The target is a molybdopterin-dependent oxidoreductase from Burkholderia, possibly a single domain of it.

Target sequence: MKSAFVVMAMWSMAWCNSGYCYNLTISGDISNFTDPEAKEYVFTEADLMRLPVRTIRTSTAWTPVSLFEGVSVLDILKKVGGKGKYITAYTLDDYYGDIPISDFEKYGAILAYKMNGKYLSIENFGPFFIVYPRDTGGGELSGPLYSTRFIWQIYKIIVK

Starting binder sequence: ERRERFLMRFLPAFEQFLKEDEDGKLYFDEEEFFAVINKFDDKELIKQFKKAASYLKEVLEQQ

All structures and binding effects here are computed predictions, and none comes from an experiment.

## Trial 1: R9→P and A13→R

What happens when the binder's first helix takes both R9→P and A13→R?

Result: The binder is predicted to bind far worse, and cannot be placed reliably on the target. R9 had made a salt bridge with target D93, hydrogen-bonded to T91 and the W152 backbone, and lain against Y95, while A13 touched target P144. Proline may disrupt the helix and arginine may crowd P144, but their effects cannot be separated.

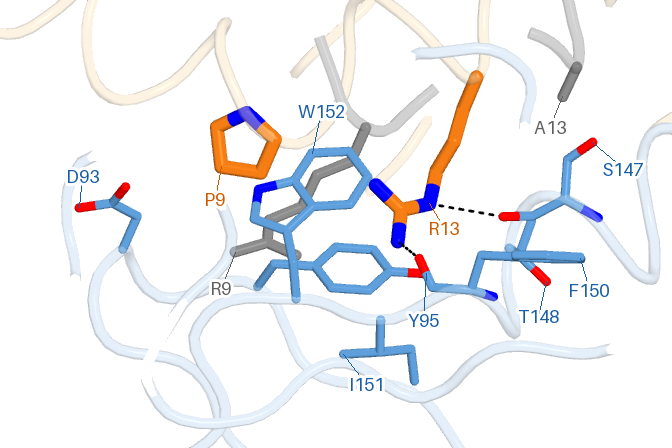
R9→P and A13→R near target D93, Y95, T148 and W152, with old side chains gray, new ones orange and target residues blue. Each close-up shows one of several predicted models, with close polar atoms joined by dashes; the discussion ignores those that don't recur across predictions.

## Trial 2: Q48→K

How does Q48→K, in the binder's third helix, change things?

Result: Computed binding goes up sharply, making this the best design so far. Lysine keeps glutamine's hydrogen bond to the target's Y96 backbone and its contact with that residue, but leaves Y95. With some first-helix packing also lost, the contacts do not explain the gain. Positive charge may suit a strand carrying target D94 and D98.

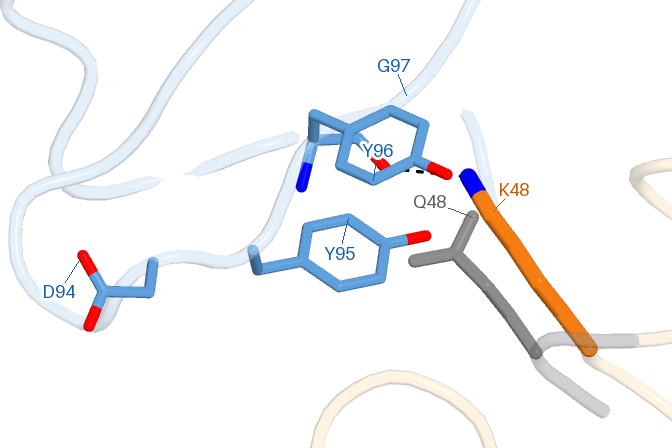
Q48→K beside target D94, Y95, Y96 and G97.

## Trial 3: R9→A

With K48 in place, what does R9→A do?

Result: The calculation disfavors it. Alanine touches only target Y95, giving up arginine's salt bridge and hydrogen bonds. The binder shifts and its R5 takes over the bond to the target's W152 backbone, apparently without making up the loss.

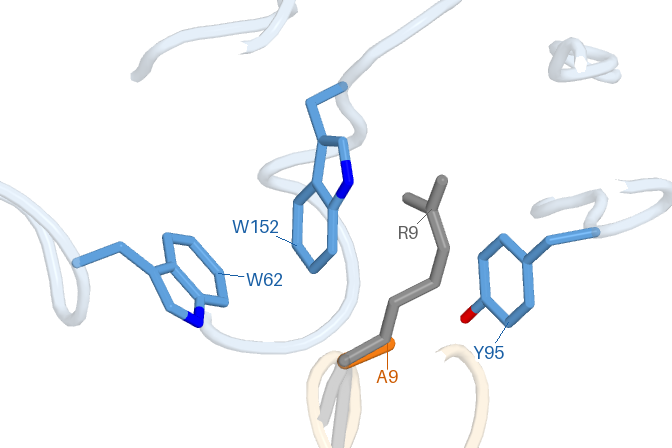
R9→A near target W62, Y95 and W152, with the old binder superimposed on the new pose.

## Trial 4: R9→W

What about a large aromatic side chain there, R9→W?

Result: This variant is predicted to bind worse. Tryptophan rests against target T91, Y95, I151 and W152 and hydrogen-bonds to D93, but lacks the salt bridge and arginine's other hydrogen bonds. Bulk seems a poor substitute for a charged group that donates hydrogen bonds.

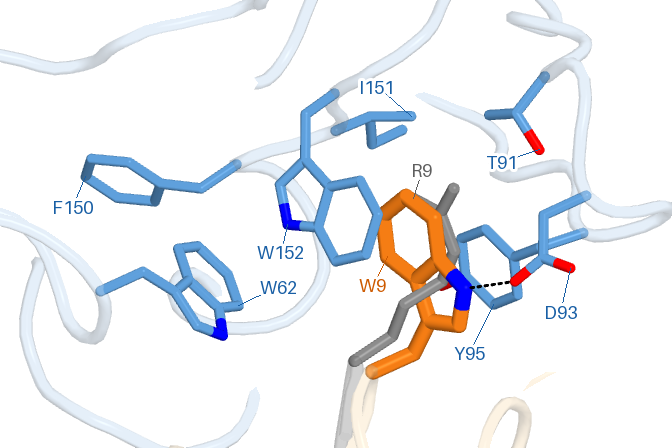
R9→W among target T91, D93, Y95, I151 and W152.

## Trial 5: F40→L and K48→H

How does the binder fare with F40→L in a loop and K48→H in its third helix?

Result: Computed binding goes down. L40 still touches target L145, and H48 keeps the bond to the target's Y96 backbone while adding contact with Y95. Elsewhere, binder K51 gains a salt bridge to target D94 and R5 loses its bridge to D93. Histidine's mostly neutral state could matter, though neither mutation is isolated.

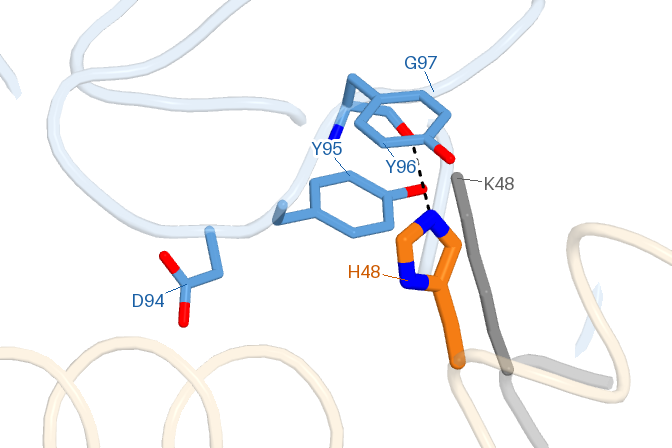
K48→H beside target D94, Y95 and Y96.

## Trial 6: M8→Q and R9→H

What follows from changing two first-helix neighbors, M8→Q and R9→H?

Result: The pair is strongly disfavored by the calculation. Q8 preserves methionine's backbone hydrogen bond to target W62 and its contact with W152. H9 hydrogen-bonds to target D93, but loses the salt bridge and the bonds to T91 and W152, making position 9 the likelier cause.

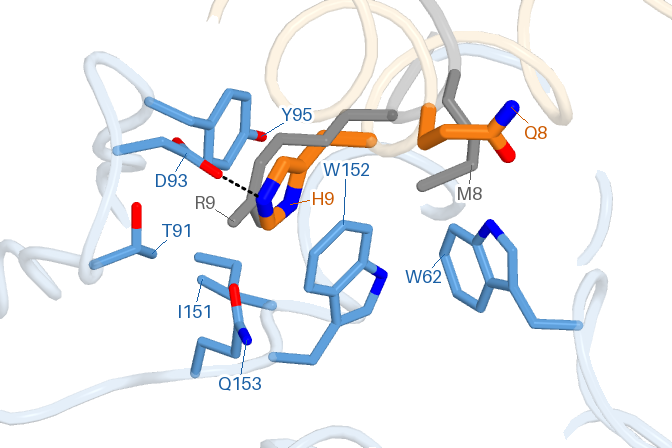
M8→Q and R9→H near target W62, T91, D93 and W152.

## Trial 7: A13→R and F17→L

Binder A13 and F17 both touch target P144, so what do A13→R and F17→L do?

Result: Computed binding falls steeply, and no dependable bound arrangement emerges. Trial 1 ended the same way and also contained A13→R. Arginine may be too large here, although it is never tested alone.

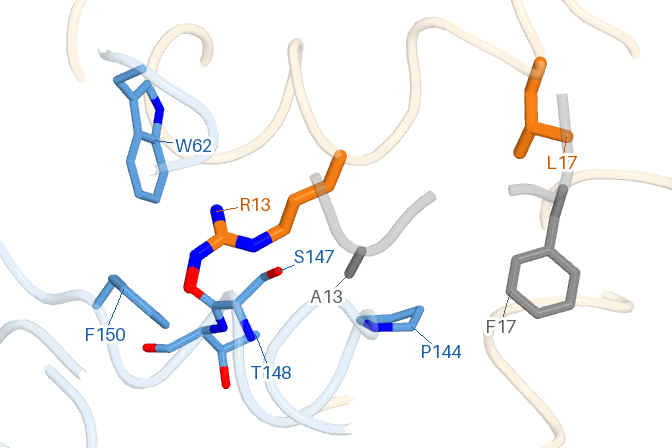
A13→R and F17→L near target P144, S147 and T148.

## Trial 8: E44→D and A53→L

Do E44→D and A53→L matter, at third-helix positions with no stable target contact?

Result: The variant is predicted to bind better and becomes the best design so far, carrying both mutations forward. The contacts do not explain this: L53 makes no lasting contact, and D44 sits near the similarly charged target D98. An effect on the binder's own fold is possible.

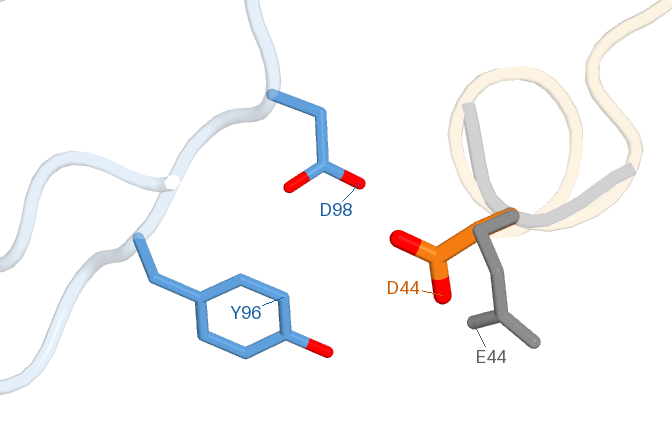
E44→D near target Y96 and D98.

## Trial 9: D42→N

What comes of removing a charge from a binder loop with D42→N?

Result: Computed binding is essentially unchanged, and the mutation is not kept. Neither side chain consistently reaches the target. Binder I37 loses contact with target P144 at no evident cost.

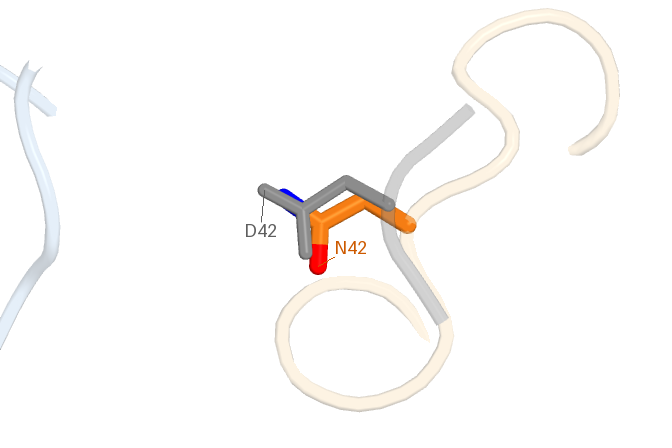
D42→N, with no target residue close enough to draw.

## Trial 10: E20→K

And reversing a charge on a binder strand, E20→K?

Result: The calculation has no clear preference, so E20 stays. Neither residue holds a target contact, which suggests that added positive charge helps only in the right place.

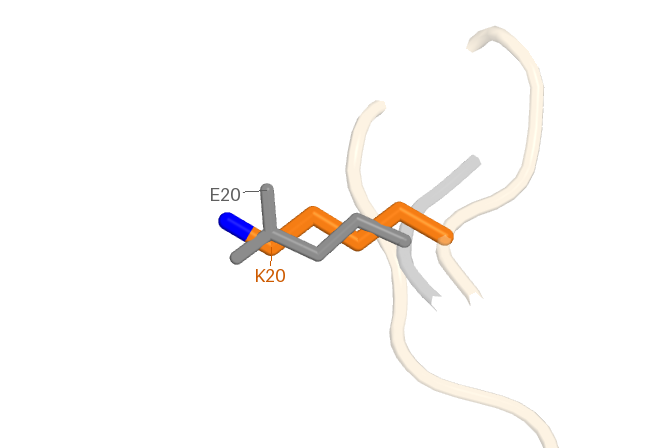
E20→K, with no target residue within drawing range.

## Trial 11: M8→Q

What does M8→Q do by itself?

Result: The binder is predicted to bind about as well, and M8 is retained. The hydrogen bond to target W62 survives, as it uses the backbone, while side-chain contact moves from W62 to W152. This points further toward R9→H as the cause in trial 6.

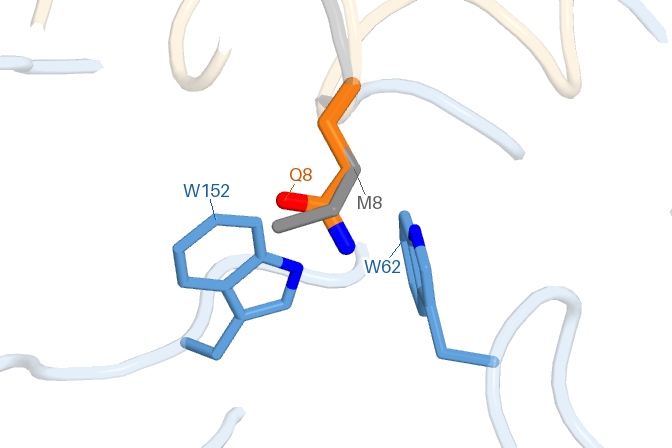
M8→Q beside target W62 and W152.

## Trial 12: R2→K

How does R2→K, at the start of the first helix, compare?

Result: Computed binding holds level, and R2 stays. Both side chains form a salt bridge with target D94, so either positive group seems adequate.

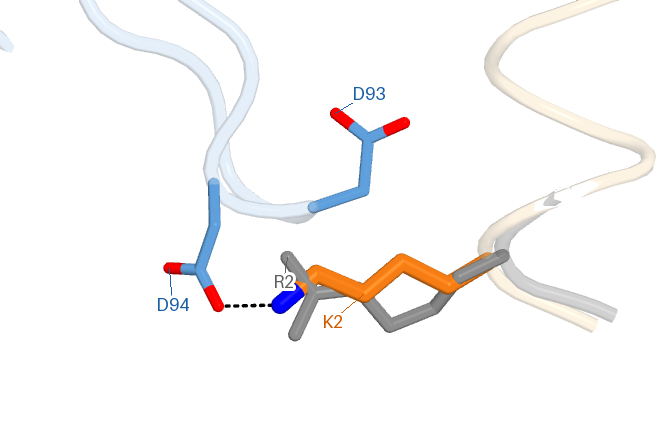
R2→K near target D93 and D94.

## Trial 13: R5→Q and F6→A

What is the effect of R5→Q with F6→A, a turn further along?

Result: The calculation disfavors the pair. R5 had a salt bridge to target D93, a hydrogen bond to Q153 and contact with W152, whereas Q5 merely touches D93. A6 loses phenylalanine's contact with target Y95. Either loss could be responsible.

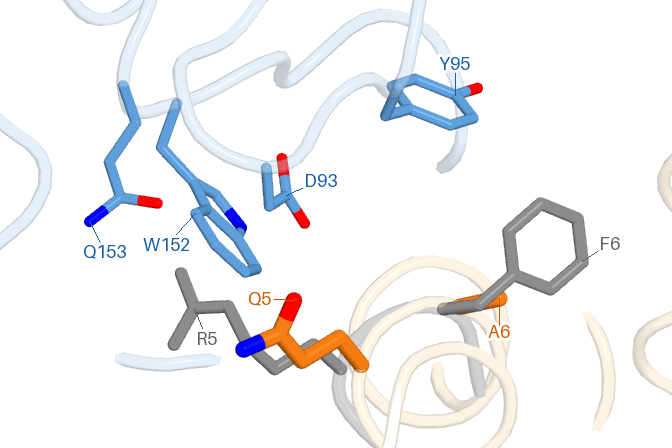
R5→Q and F6→A near target D93, Y95, W152 and Q153.

## Trial 14: F49→L

What happens when F49→L puts a smaller hydrophobic residue in the third helix?

Result: Computed binding goes up, giving a new best design so far. F49 rested on target T148, which L49 only grazes. However, binder P12 now meets target S147 and K48 meets Y95, while D42 replaces D44 near target D98. The smaller side chain may let the binder settle more closely elsewhere.

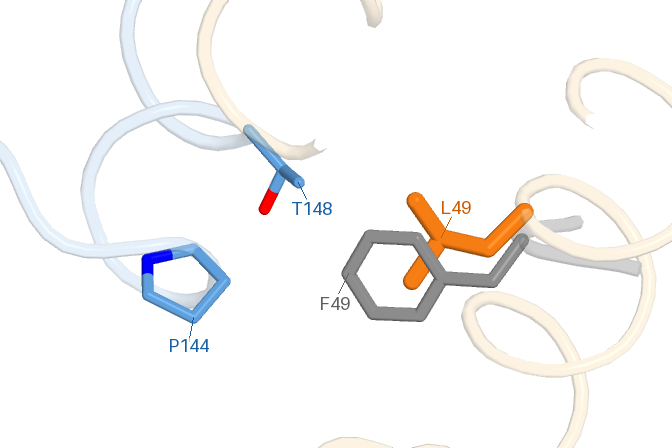
F49→L near target P144 and T148.

## Trial 15: M8→F and F17→L

How do M8→F and F17→L, both in the first helix, fare together?

Result: This design is predicted to bind worse. F8 touches target W152 as well as W62, but L17 loses P144. Binder Q16 and V36 gain contacts around that proline, while R9 loses its bond to target T91 and P12 leaves S147. These losses may outweigh the gains, though neither mutation can be singled out.

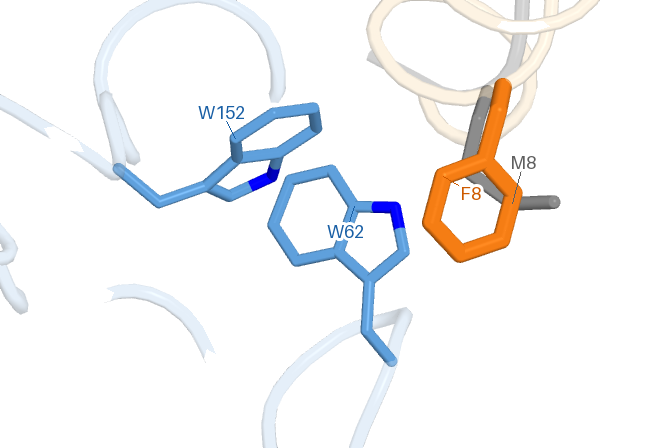
M8→F beside target W62 and W152.

## Trial 16: K48→Q

What if K48→Q restores the original residue?

Result: Computed binding drops sharply. Glutamine keeps the bond to the target's Y96 backbone and contact with Y95, but no longer lies against Y96. This mirrors trial 2 and suggests that lysine's charge or reach matters beyond the hydrogen bond.

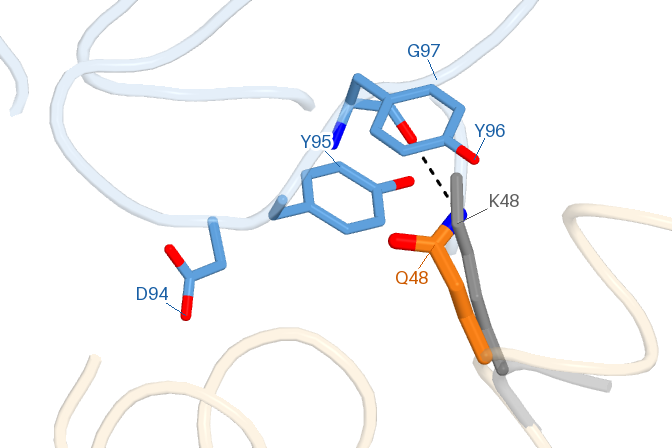
K48→Q beside target Y95, Y96 and G97.

## Trial 17: Q16→E and D42→N

What do Q16→E in the first helix and D42→N in the loop do together?

Result: The calculation rates the variant about the same, and neither mutation is kept. Position 16 brushes target G143 and P144 either way. N42 removes a like charge near target D98, with no visible benefit in this pairing.

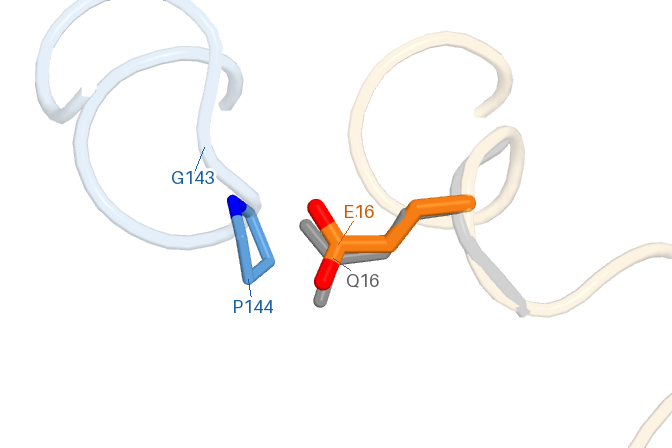
Q16→E near target G143 and P144.

## Trial 18: M8→Q and I37→V

How does M8→Q behave alongside I37→V in the second helix?

Result: Computed binding hardly moves, so the best design so far stands. Q8 again trades side-chain contact with target W62 for W152, and neither residue at 37 stays against the target. Binder R5's salt bridge and P12's contact with target S147 disappear without a clear penalty.

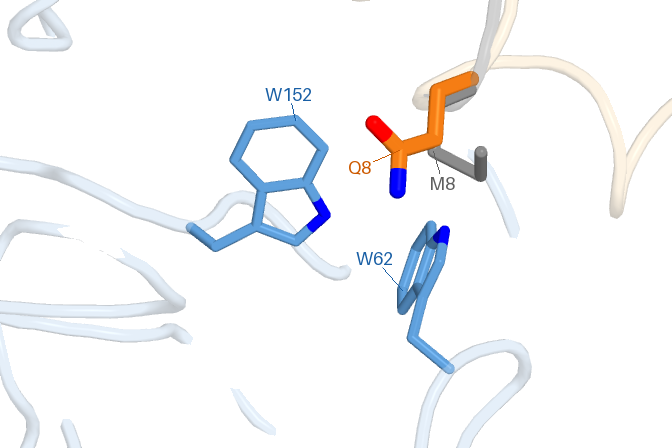
M8→Q next to target W62 and W152.

## Trial 19: F17→M and K48→E

What happens with F17→M in the first helix and K48→E in the third?

Result: The variant is predicted to bind far worse, and its placement is uncertain. F17 had rested on target P144, and K48 on Y95 and Y96. Glutamate may be repelled by the acidic target strand, consistent with the other changes at 48, but F17→M may contribute.

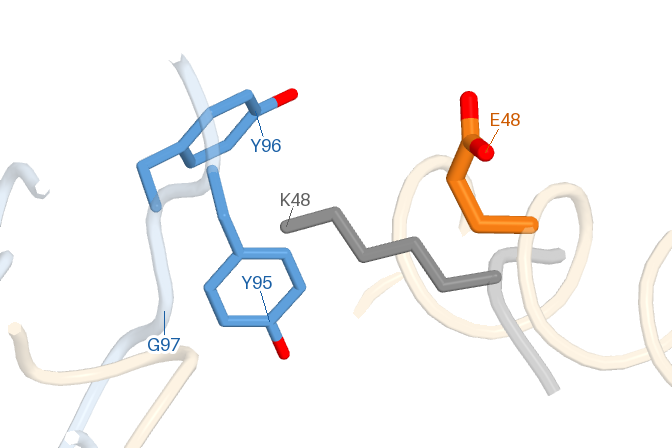
K48→E near target Y95, Y96 and G97, with the variant superimposed on the earlier design's pose.

## What this target wants from a binder

The best design overall comes from trial 14 and carries E44→D, Q48→K, F49→L and A53→L. It is predicted to bind far better than the starting binder, with a confidently modelled interface.

Final binder sequence: ERRERFLMRFLPAFEQFLKEDEDGKLYFDEEEFFAVINKFDDKDLIKKLKKALSYLKEVLEQQ

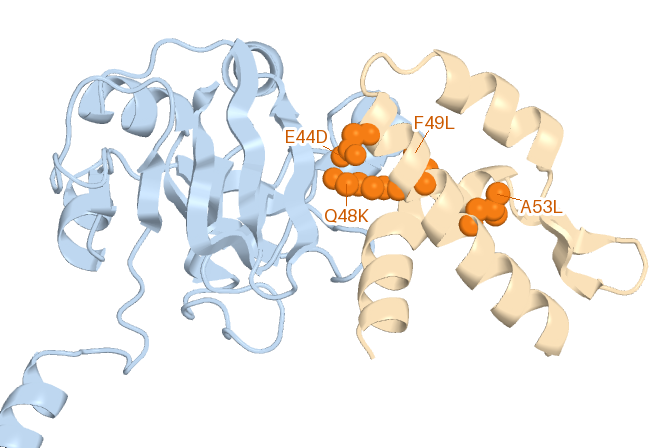
The final complex, with the target pale blue, the binder pale orange and side chains that differ from the start as orange spheres.

The predictions favor two positively charged anchors on the binder. Arginine at 9 engages target D93, T91, Y95 and W152, and lysine at 48 lies along target Y95 and Y96, bonding to the Y96 backbone. Every variant replacing either fares worse in the calculation.

Around them, the predictions favor keeping binder R5 and F6, which face target D93 and Y95, along with a small A13 and an aromatic F17 against target P144, although these were changed only in pairs. Binder F10, P12, F40 and L45 supply further hydrophobic contact. Leucine is preferred to phenylalanine at 49, and D44 and L53 are favored together for reasons the contacts leave open. Position 2 accepts lysine, position 8 accepts glutamine, and the changes tried at 16, 20, 37 and 42 make little difference.

The changes to avoid, as far as the predictions go, are giving up arginine at 9, putting a neutral or acidic residue at 48, and probably crowding position 13.